The surface that this nanobody covers on the addiction module toxin RelE, from Bdellovibrionales, is mostly a helix near the C-terminus, where leucines and an isoleucine form a greasy strip bordered by charged residues. A patch near the N-terminus and a strand tyrosine complete the site. All structures and binding outcomes here are predictions from a modelled interface, not measurements.

Target sequence: MRRIFIYSPLILKRLAEFAEPEDKARQIENELLNNPESGDVVPATGGVRKFRLPDEGRGKGKRGGIRVFFLDLPHVEKIHLLYLLRKGESTDLAADEKKLLRDLVLILKRESKP

Starting nanobody: QVQLQESGGGLVQAGGSLRLSCAASGNIDRFLLMGWYRQAPGKEREFVAGIVRDSTLYADSVKGRFTISRDNAKNTVYLQMNSLKPEDTAVYYCAALREETLRAYWGQGTQVTVSS

Folding the sequences together gives this model.
């Protein structure tokens, strides 16, 4: 399976908060390359999914872990990495938040087949 | 703490133009989506235009007449509205989806009235 990973500028900033951002990105990419249907569909978003990565740090010991929001577009062989939440950050989306996310997804789906 | 403020609304004759602005109190690169919605009296709020980085989407009813753009240095998103029709009469709202929480933020709205 082939996919180009498109990092939003915003997820890049979140990744930079980790001690080893490139290792975290590689972990995310490897999980999605093995199973692009990983995780749960976020309802009413037009196809955004979220999956959880365990805290990989040598130490554990806090409510670590991350949730990655992504959109798989197999027709153009791209996975958009949209956003990342750390444990303890809100994951509940209100109806208007899902509506805006769906409109984001519609923008990203505009891409034509190669 | 995040605030969105619309401006540029007003009364215009059909066929005219207006430019709406949405100024954000925070850095707009912390938003995944910024966009414009509108609500006419007695109708549901509807999508008008949205922008994610350089990609845009328009409602069919405004395509070819309206243009969304952003100026990151000013933390501002614009909606250029050309060839206005009476059917474009509505309160126009700026909206944004924040990256860290996926929280939605809305401005208070600006009235656009297009007279025939």
């Amino acid at each position: 399976m082939r996919r180009i990973f498109i990092y939003s500028p915003l997820i890049l900033k979140r990744l930079a908060e980790f001690a080893e951002p490139e290792d975290k990105a590689r972990q995310i990419e490897n999980e999605l390359l093995n199973n692009p249907e990983s995780g749960d569909v976020v309802p009413a978003t037009g196809g955004v999914r979220k999956f959880r990565l365990p805290d990989e740090g040598r130490g554990k010991g806090k409510r670590g872990g991350i949730r990655v929001f992504f959109l798989d577009l197999p027709h153009v062989e791209k996975i958009h990495l949209l956003y990342l939440l750390r444990k303890g950050e809100s994951t509940d989306l209100a109806a208007d938040e899902k509506k805006l996310l769906r409109d984001l997804v519609l923008i990203l789906k505009r891409e034509s087949k190669p | 703490q995040v605030q969105l403020q619309e401006s540029g609304g007003g009364l215009v004759q059909a066929g005219g133009s207006l430019r709406l602005s949405c100024a954000a109190s925070g850095n707009i690169d912390r938003f995944l989506l910024m966009g414009w919605y509108r609500q006419a009296p007695g109708k549901e709020r509807e999508f008008v235009a949205g922008i994610v980085r350089d990609s845009t989407l328009y409602a069919d009813s405004v395509k070819g007449r309206f243009t969304i753009s952003r100026d990151n240095a000013k933390n501002t998103v614009y909606l250029q509205m050309n060839s206005l029709k009476p059917e474009d009469t509505a309160v126009y709202y700026c909206a944004a989806l924040r990256e860290e929480t996926l929280r939605a933020y809305w401005g208070q709205g600006t009235q656009v009235t297009v007279s025939s």

Numbering is sequential along each chain, with no antibody scheme applied. Each round makes substitutions in the current lead, the best binder so far.

## Round 1: Positions 32 and 52

The first substitutions are L32→F/V52→Y. In CDR1, L32 rests on target L104; in CDR2, V52 touches target L104 and I107. Predicted affinity is higher, and this variant becomes the current lead.

Both positions keep their partners, while F32 adds target L82 and Y52 adds target L108; binder L33 loses target L104. The rings probably cover more hydrophobic surface, though neither can be credited alone.

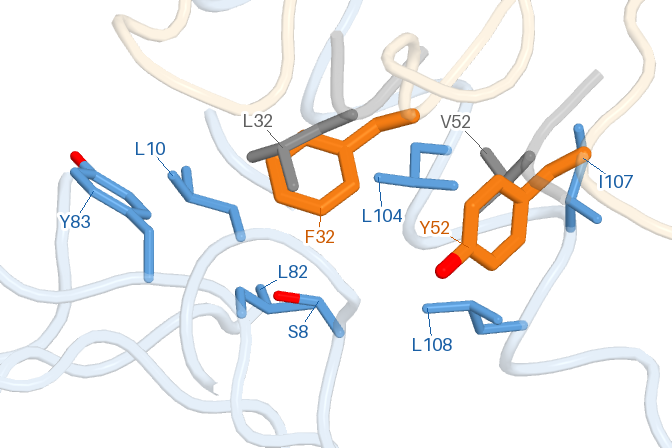
L32→F/V52→Y near target L82, L104, I107 and L108, with old side chains gray, new ones orange and target residues blue. Dashes in these pictures mark polar contacts in a single prediction; the text goes by what most predictions agree on, which may be fewer bonds.

## Round 2: Positions 51, 57 and 102

Next comes I51→L/L57→S/L102→R. Binder I51 grazes target I107, L57 lies against target L106, I107 and R110, and L102 in CDR3 meets target L93. The combination is expected to hurt greatly.

No reliable pose emerges. Replacing two packing leucines with a small polar residue and a charged one plausibly removes hydrophobic support.

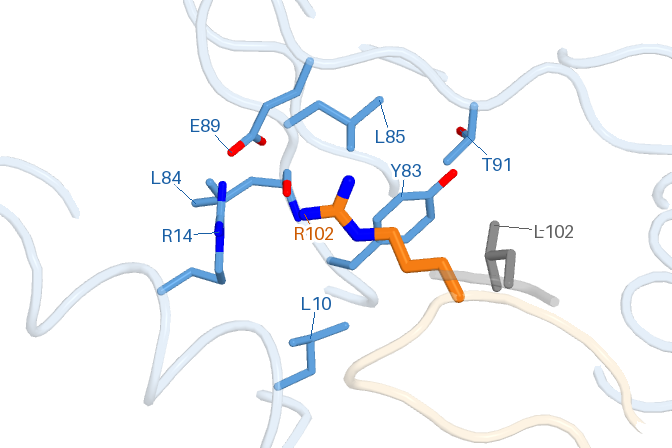
L102→R overlaid on the lead's pose, near target L10, R14 and Y83.

## Round 3: Positions 52, 95 and 99

Y52→M/A95→V/E99→I alters the ring on target L104, I107 and L108, along with two CDR3 residues: A95 on target L100 and E99 on target L10. Predicted affinity is far lower.

The binder cannot be placed with confidence. Losing the ring or crowding position 95 could be responsible, but the effects cannot be separated.

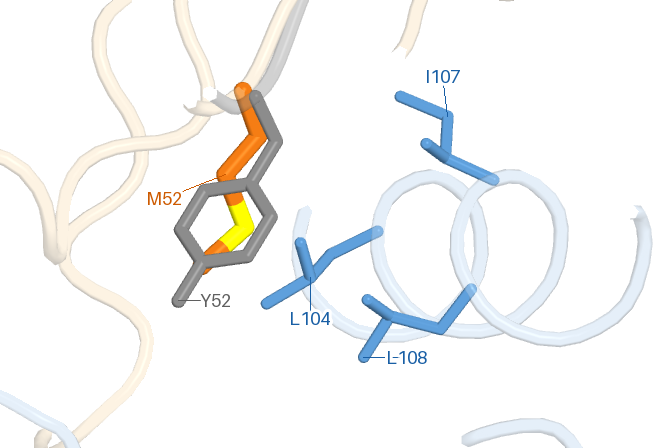
Y52→M overlaid on the lead's pose, beside target L104, I107 and L108.

## Round 4: Position 100

E100→G removes a CDR3 side chain that only brushes target L10. This is expected to hurt badly.

Binder G100 makes a backbone hydrogen bond to target Y83, but F32 loses target L82 and L57 loses target R110. Glycine may loosen the loop and shift the wider interface.

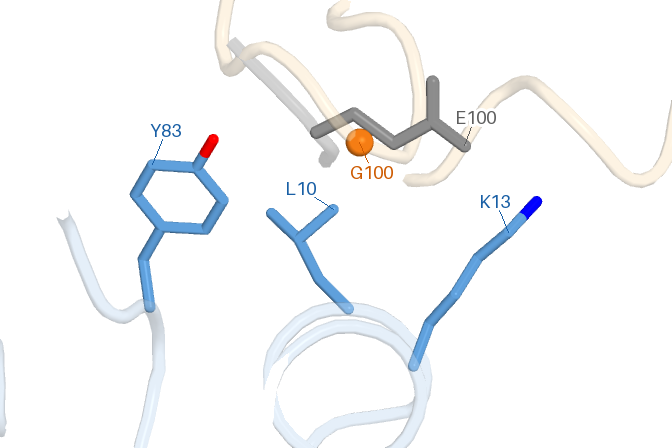
E100→G with target L10, K13 and Y83.

## Round 5: Positions 33, 58 and 104

This round tests L33→Y/Y58→S/A104→P. In CDR1, L33 touches target L100; in CDR2, Y58 has no steady partner; in CDR3, A104 contacts target D96 and E97, with a backbone hydrogen bond to the latter. The set is expected to help, and all three substitutions enter the current lead.

Y33 spans target L100, L104 and I107, P104 trades its contacts for target L100, and S58 remains unengaged. Binder F32 moves from target L82 and L104 to P9, R53 hydrogen-bonds to the backbone of target Y7, and S55 reaches target E111. Fuller coverage of the strip and a stiffer CDR3 may both contribute.

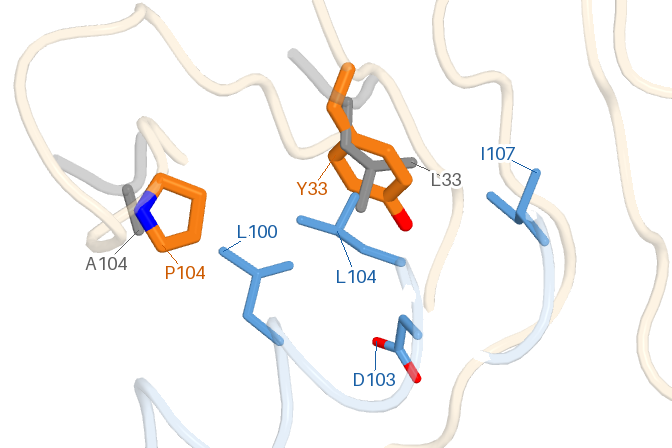
L33→Y/A104→P near target L100, D103, L104 and I107, with the old binder laid onto the new pose.

## Round 6: Position 57

L57→I swaps the leucine on target L106, I107 and R110 for its isomer. Predicted affinity drops sharply.

I57 keeps all those partners. Elsewhere, binder E100 gains target K13, and R53 loses its hydrogen bond to target Y7. Branching nearer the backbone may nudge CDR2 out of position.

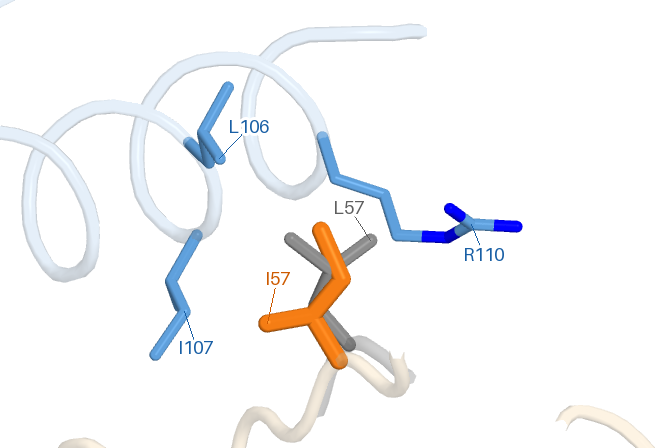
L57→I against target L106, I107 and R110.

## Round 7: Positions 30 and 32

R30→W/F32→Y changes CDR1, where R30 has no lasting target contact and F32 sits on target P9 and L10. Much lower affinity is predicted.

W30 finds no partner, and Y32 keeps only target L10. Binder F31 picks up target P9, but E99 loses it, and L102 loses target L10. The added hydroxyl may suit this nonpolar patch poorly, although the tryptophan could also disturb the loop.

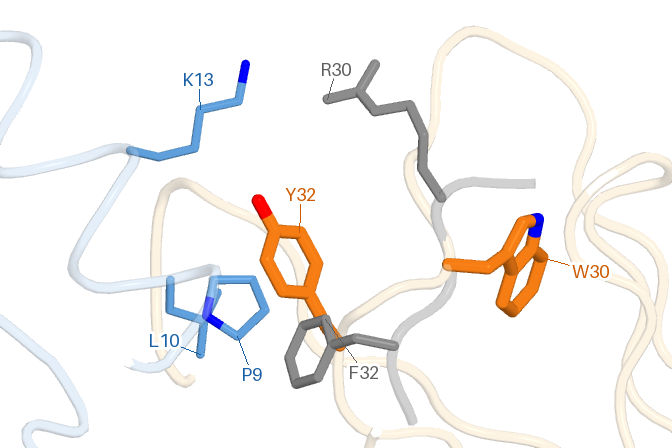
R30→W/F32→Y with target P9, L10 and K13.

## Round 8: Position 50

G50→S adds a small side chain in CDR2, where glycine just skims target I107. The substitution is expected to hurt considerably.

S50 touches that residue just as lightly, and binder L102 gains target L101, so the contacts do not explain the result. The position may need glycine's small size or backbone freedom.

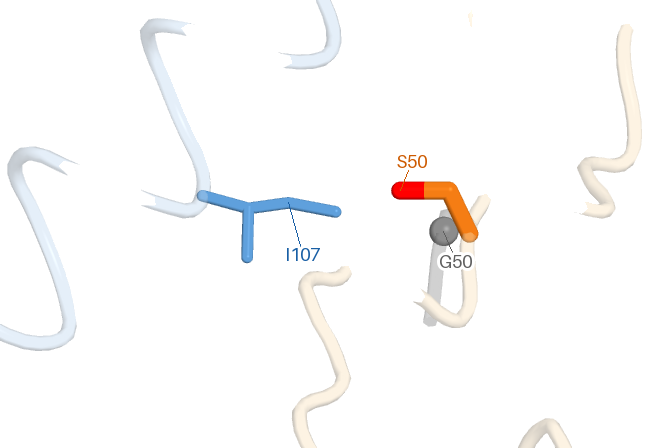
G50→S beside target I107.

## Round 9: Positions 50 and 98

G50→W/R98→D replaces the same glycine and a CDR3 arginine in faint contact with target L10. Predicted affinity falls a long way.

There is no dependable pose to inspect. Tryptophan may lack room, consistent with the serine result, but the charge reversal could matter too.

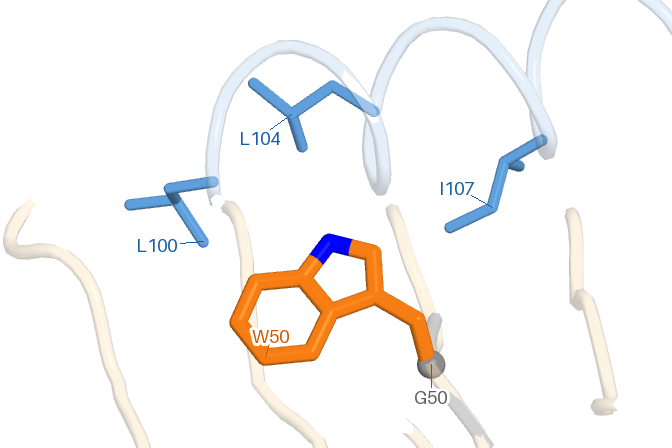
G50→W overlaid on the lead's pose, near target L100, L104 and I107.

## Round 10: Position 33

Y33→F takes the hydroxyl off the ring covering target L100, L104 and I107. The variant has far lower predicted affinity.

F33 touches the same residues, leaving the loss unexplained by contacts. The hydroxyl appears to matter, perhaps by orienting the ring or supporting the binder's own structure.

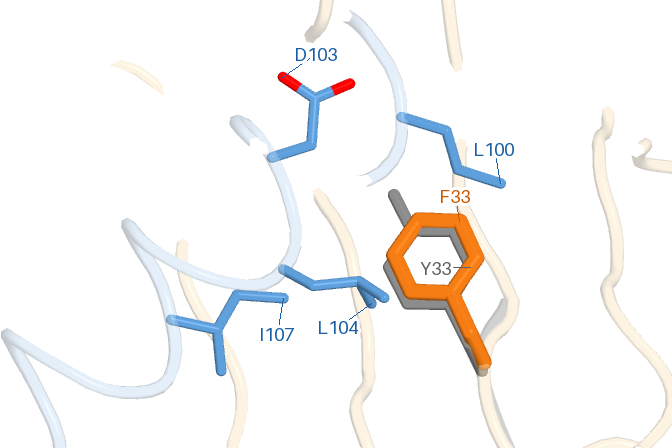
Y33→F against target L100, D103, L104 and I107.

## Round 11: Positions 55, 57 and 102

The substitutions are S55→F/L57→I/L102→F. Binder S55 hydrogen-bonds to target E111, L57 rests on target L106, I107 and R110, and L102 nestles among target L10, Y83, L93 and E97. Together the changes are expected to hurt severely.

The binding mode becomes uncertain. L57→I is already unfavorable alone, and the phenylalanines may add crowding while removing serine's hydrogen bond.

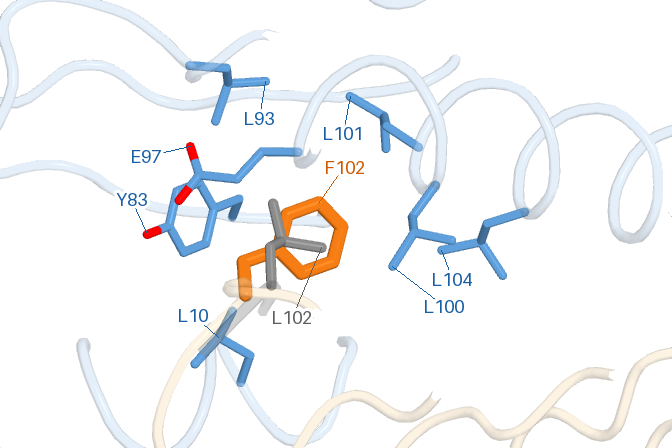
L102→F among target L10, Y83, L93 and E97.

## Round 12: Positions 33, 53 and 101

Y33→L/R53→Y/T101→I replaces the tyrosine on the hydrophobic strip, the arginine bonded to target Y7's backbone, and a CDR3 threonine grazing target L10. Predicted affinity is much lower.

No pose is trustworthy. Leucine at 33 covered less of the strip in earlier leads, and tyrosine at 53 may not reproduce arginine's bond, but neither cause is isolated.

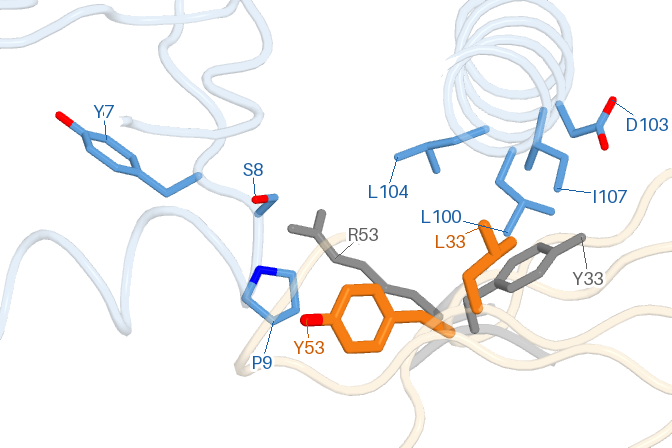
Y33→L/R53→Y with target Y7, P9, L100, L104 and I107.

## Round 13: Position 101

T101→S trims a methyl group from the threonine that lightly touches target L10. This is expected to help, and S101 joins the current lead.

Serine brushes both target L10 and Y83. Such faint contacts hardly explain the gain; a smaller, unbranched residue may let CDR3 settle more comfortably.

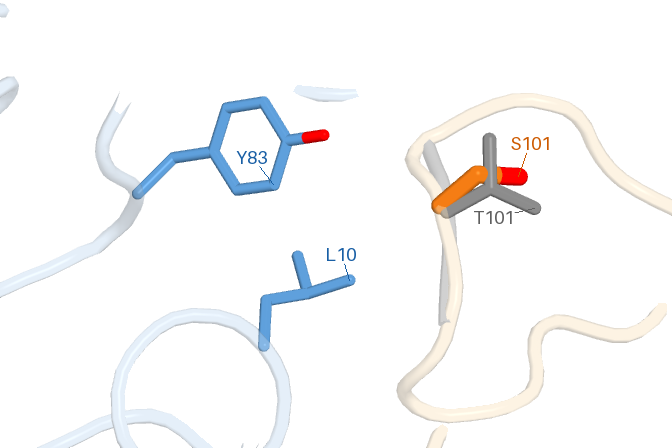
T101→S near target L10 and Y83.

## Round 14: Positions 50, 55 and 101

G50→P/S55→A/S101→L changes the glycine near target I107, the serine bonded to target E111, and the serine beside target L10 and Y83. A large loss of affinity is predicted.

The model settles on no clear pose. Proline may strain the backbone, alanine lacks the bonding hydroxyl, and leucine may be too bulky at 101.

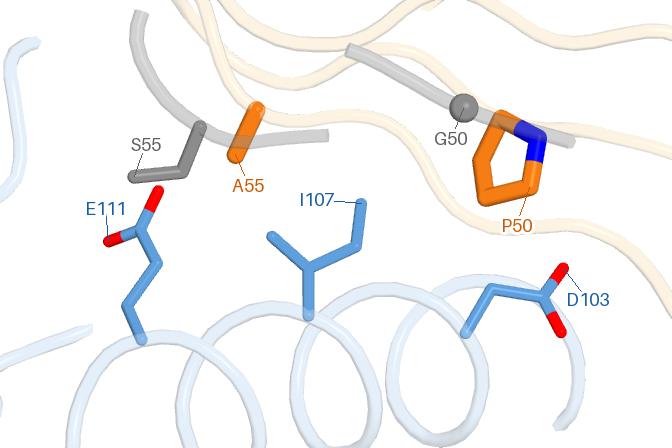
G50→P/S55→A with target D103, I107 and E111.

## Round 15: Positions 33, 50 and 55

Y33→D/G50→P/S55→N acts on the ring over target L100, L104 and I107, the glycine skimming target I107, and the hydrogen-bond partner of target E111. The trio is expected to hurt greatly.

Placement is again unreliable. Aspartate would bring a negative charge onto the greasy strip near target D103, probably compounding any strain from proline.

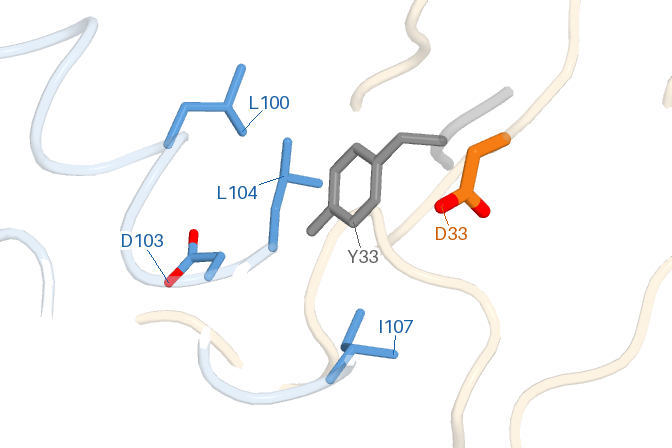
Y33→D overlaid on the lead's pose, near target L100, D103, L104 and I107.

## Round 16: Position 55

S55→K puts a long, positive side chain in place of the serine that touches and hydrogen-bonds to target E111. Predicted affinity is lower, so the current lead stands.

K55 still touches target E111 and exchanges the hydrogen bond for a salt bridge. That pairing may not repay the cost of ordering lysine and stripping away its water.

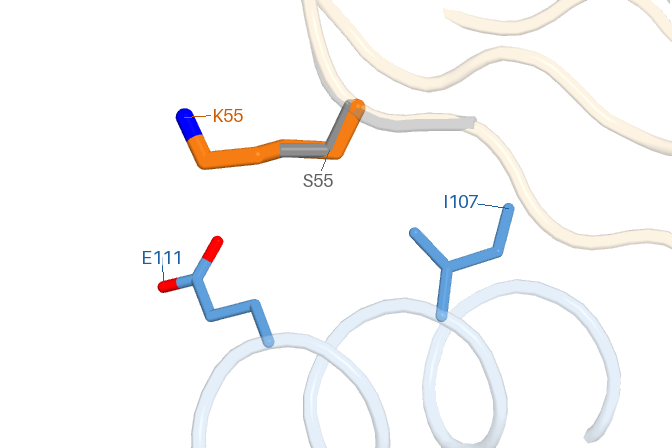
S55→K beside target I107 and E111.

## What this surface asks of a binder

The best design is the lead from round 13, carrying L32→F/L33→Y/V52→Y/Y58→S/T101→S/A104→P. Its interface is confidently modelled, and its predicted affinity is far higher than that of the start.

Final nanobody: QVQLQESGGGLVQAGGSLRLSCAASGNIDRFFYMGWYRQAPGKEREFVAGIYRDSTLSADSVKGRFTISRDNAKNTVYLQMNSLKPEDTAVYYCAALREESLRPYWGQGTQVTVSS

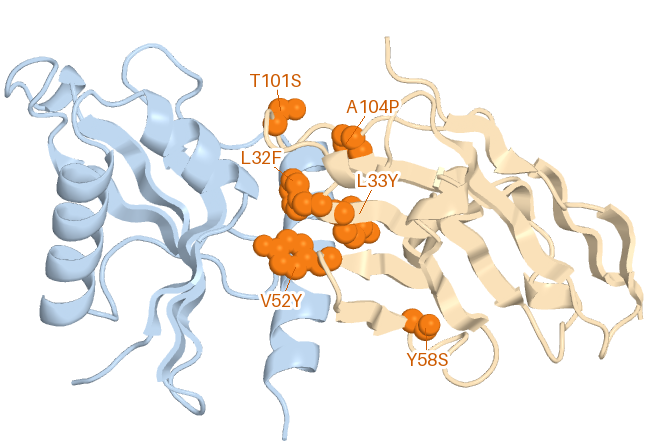
The final complex, with the target pale blue, the binder pale orange and side chains that differ from the start as orange spheres.

The predictions favor broad coverage of the target's L100, L104, I107 and L108 strip. Binder tyrosines 33 and 52 supply much of it, with L97 and P104 on target L100 and L57 on target L106, I107 and R110. Beside the helix, nonpolar side chains are preferred: F32 on target P9 and L10, and L102 among target L10, Y83 and L93.

Polar partners line the rim in the model. Binder Y37 hydrogen-bonds to target D103, S55 to target E111 and R53 to the backbone of target Y7, while R103 forms a salt bridge with target D96. Among lightly touching binder positions, the predictions favor glycine at 50, serine at 101, and glutamate over glycine at 100.

They argue against even conservative changes such as Y33→F, G50→S and L57→I, and against trading serine for lysine at 55. Charges at the binder's packing positions 33 and 102 also look unfavorable, although that evidence comes only from combined substitutions.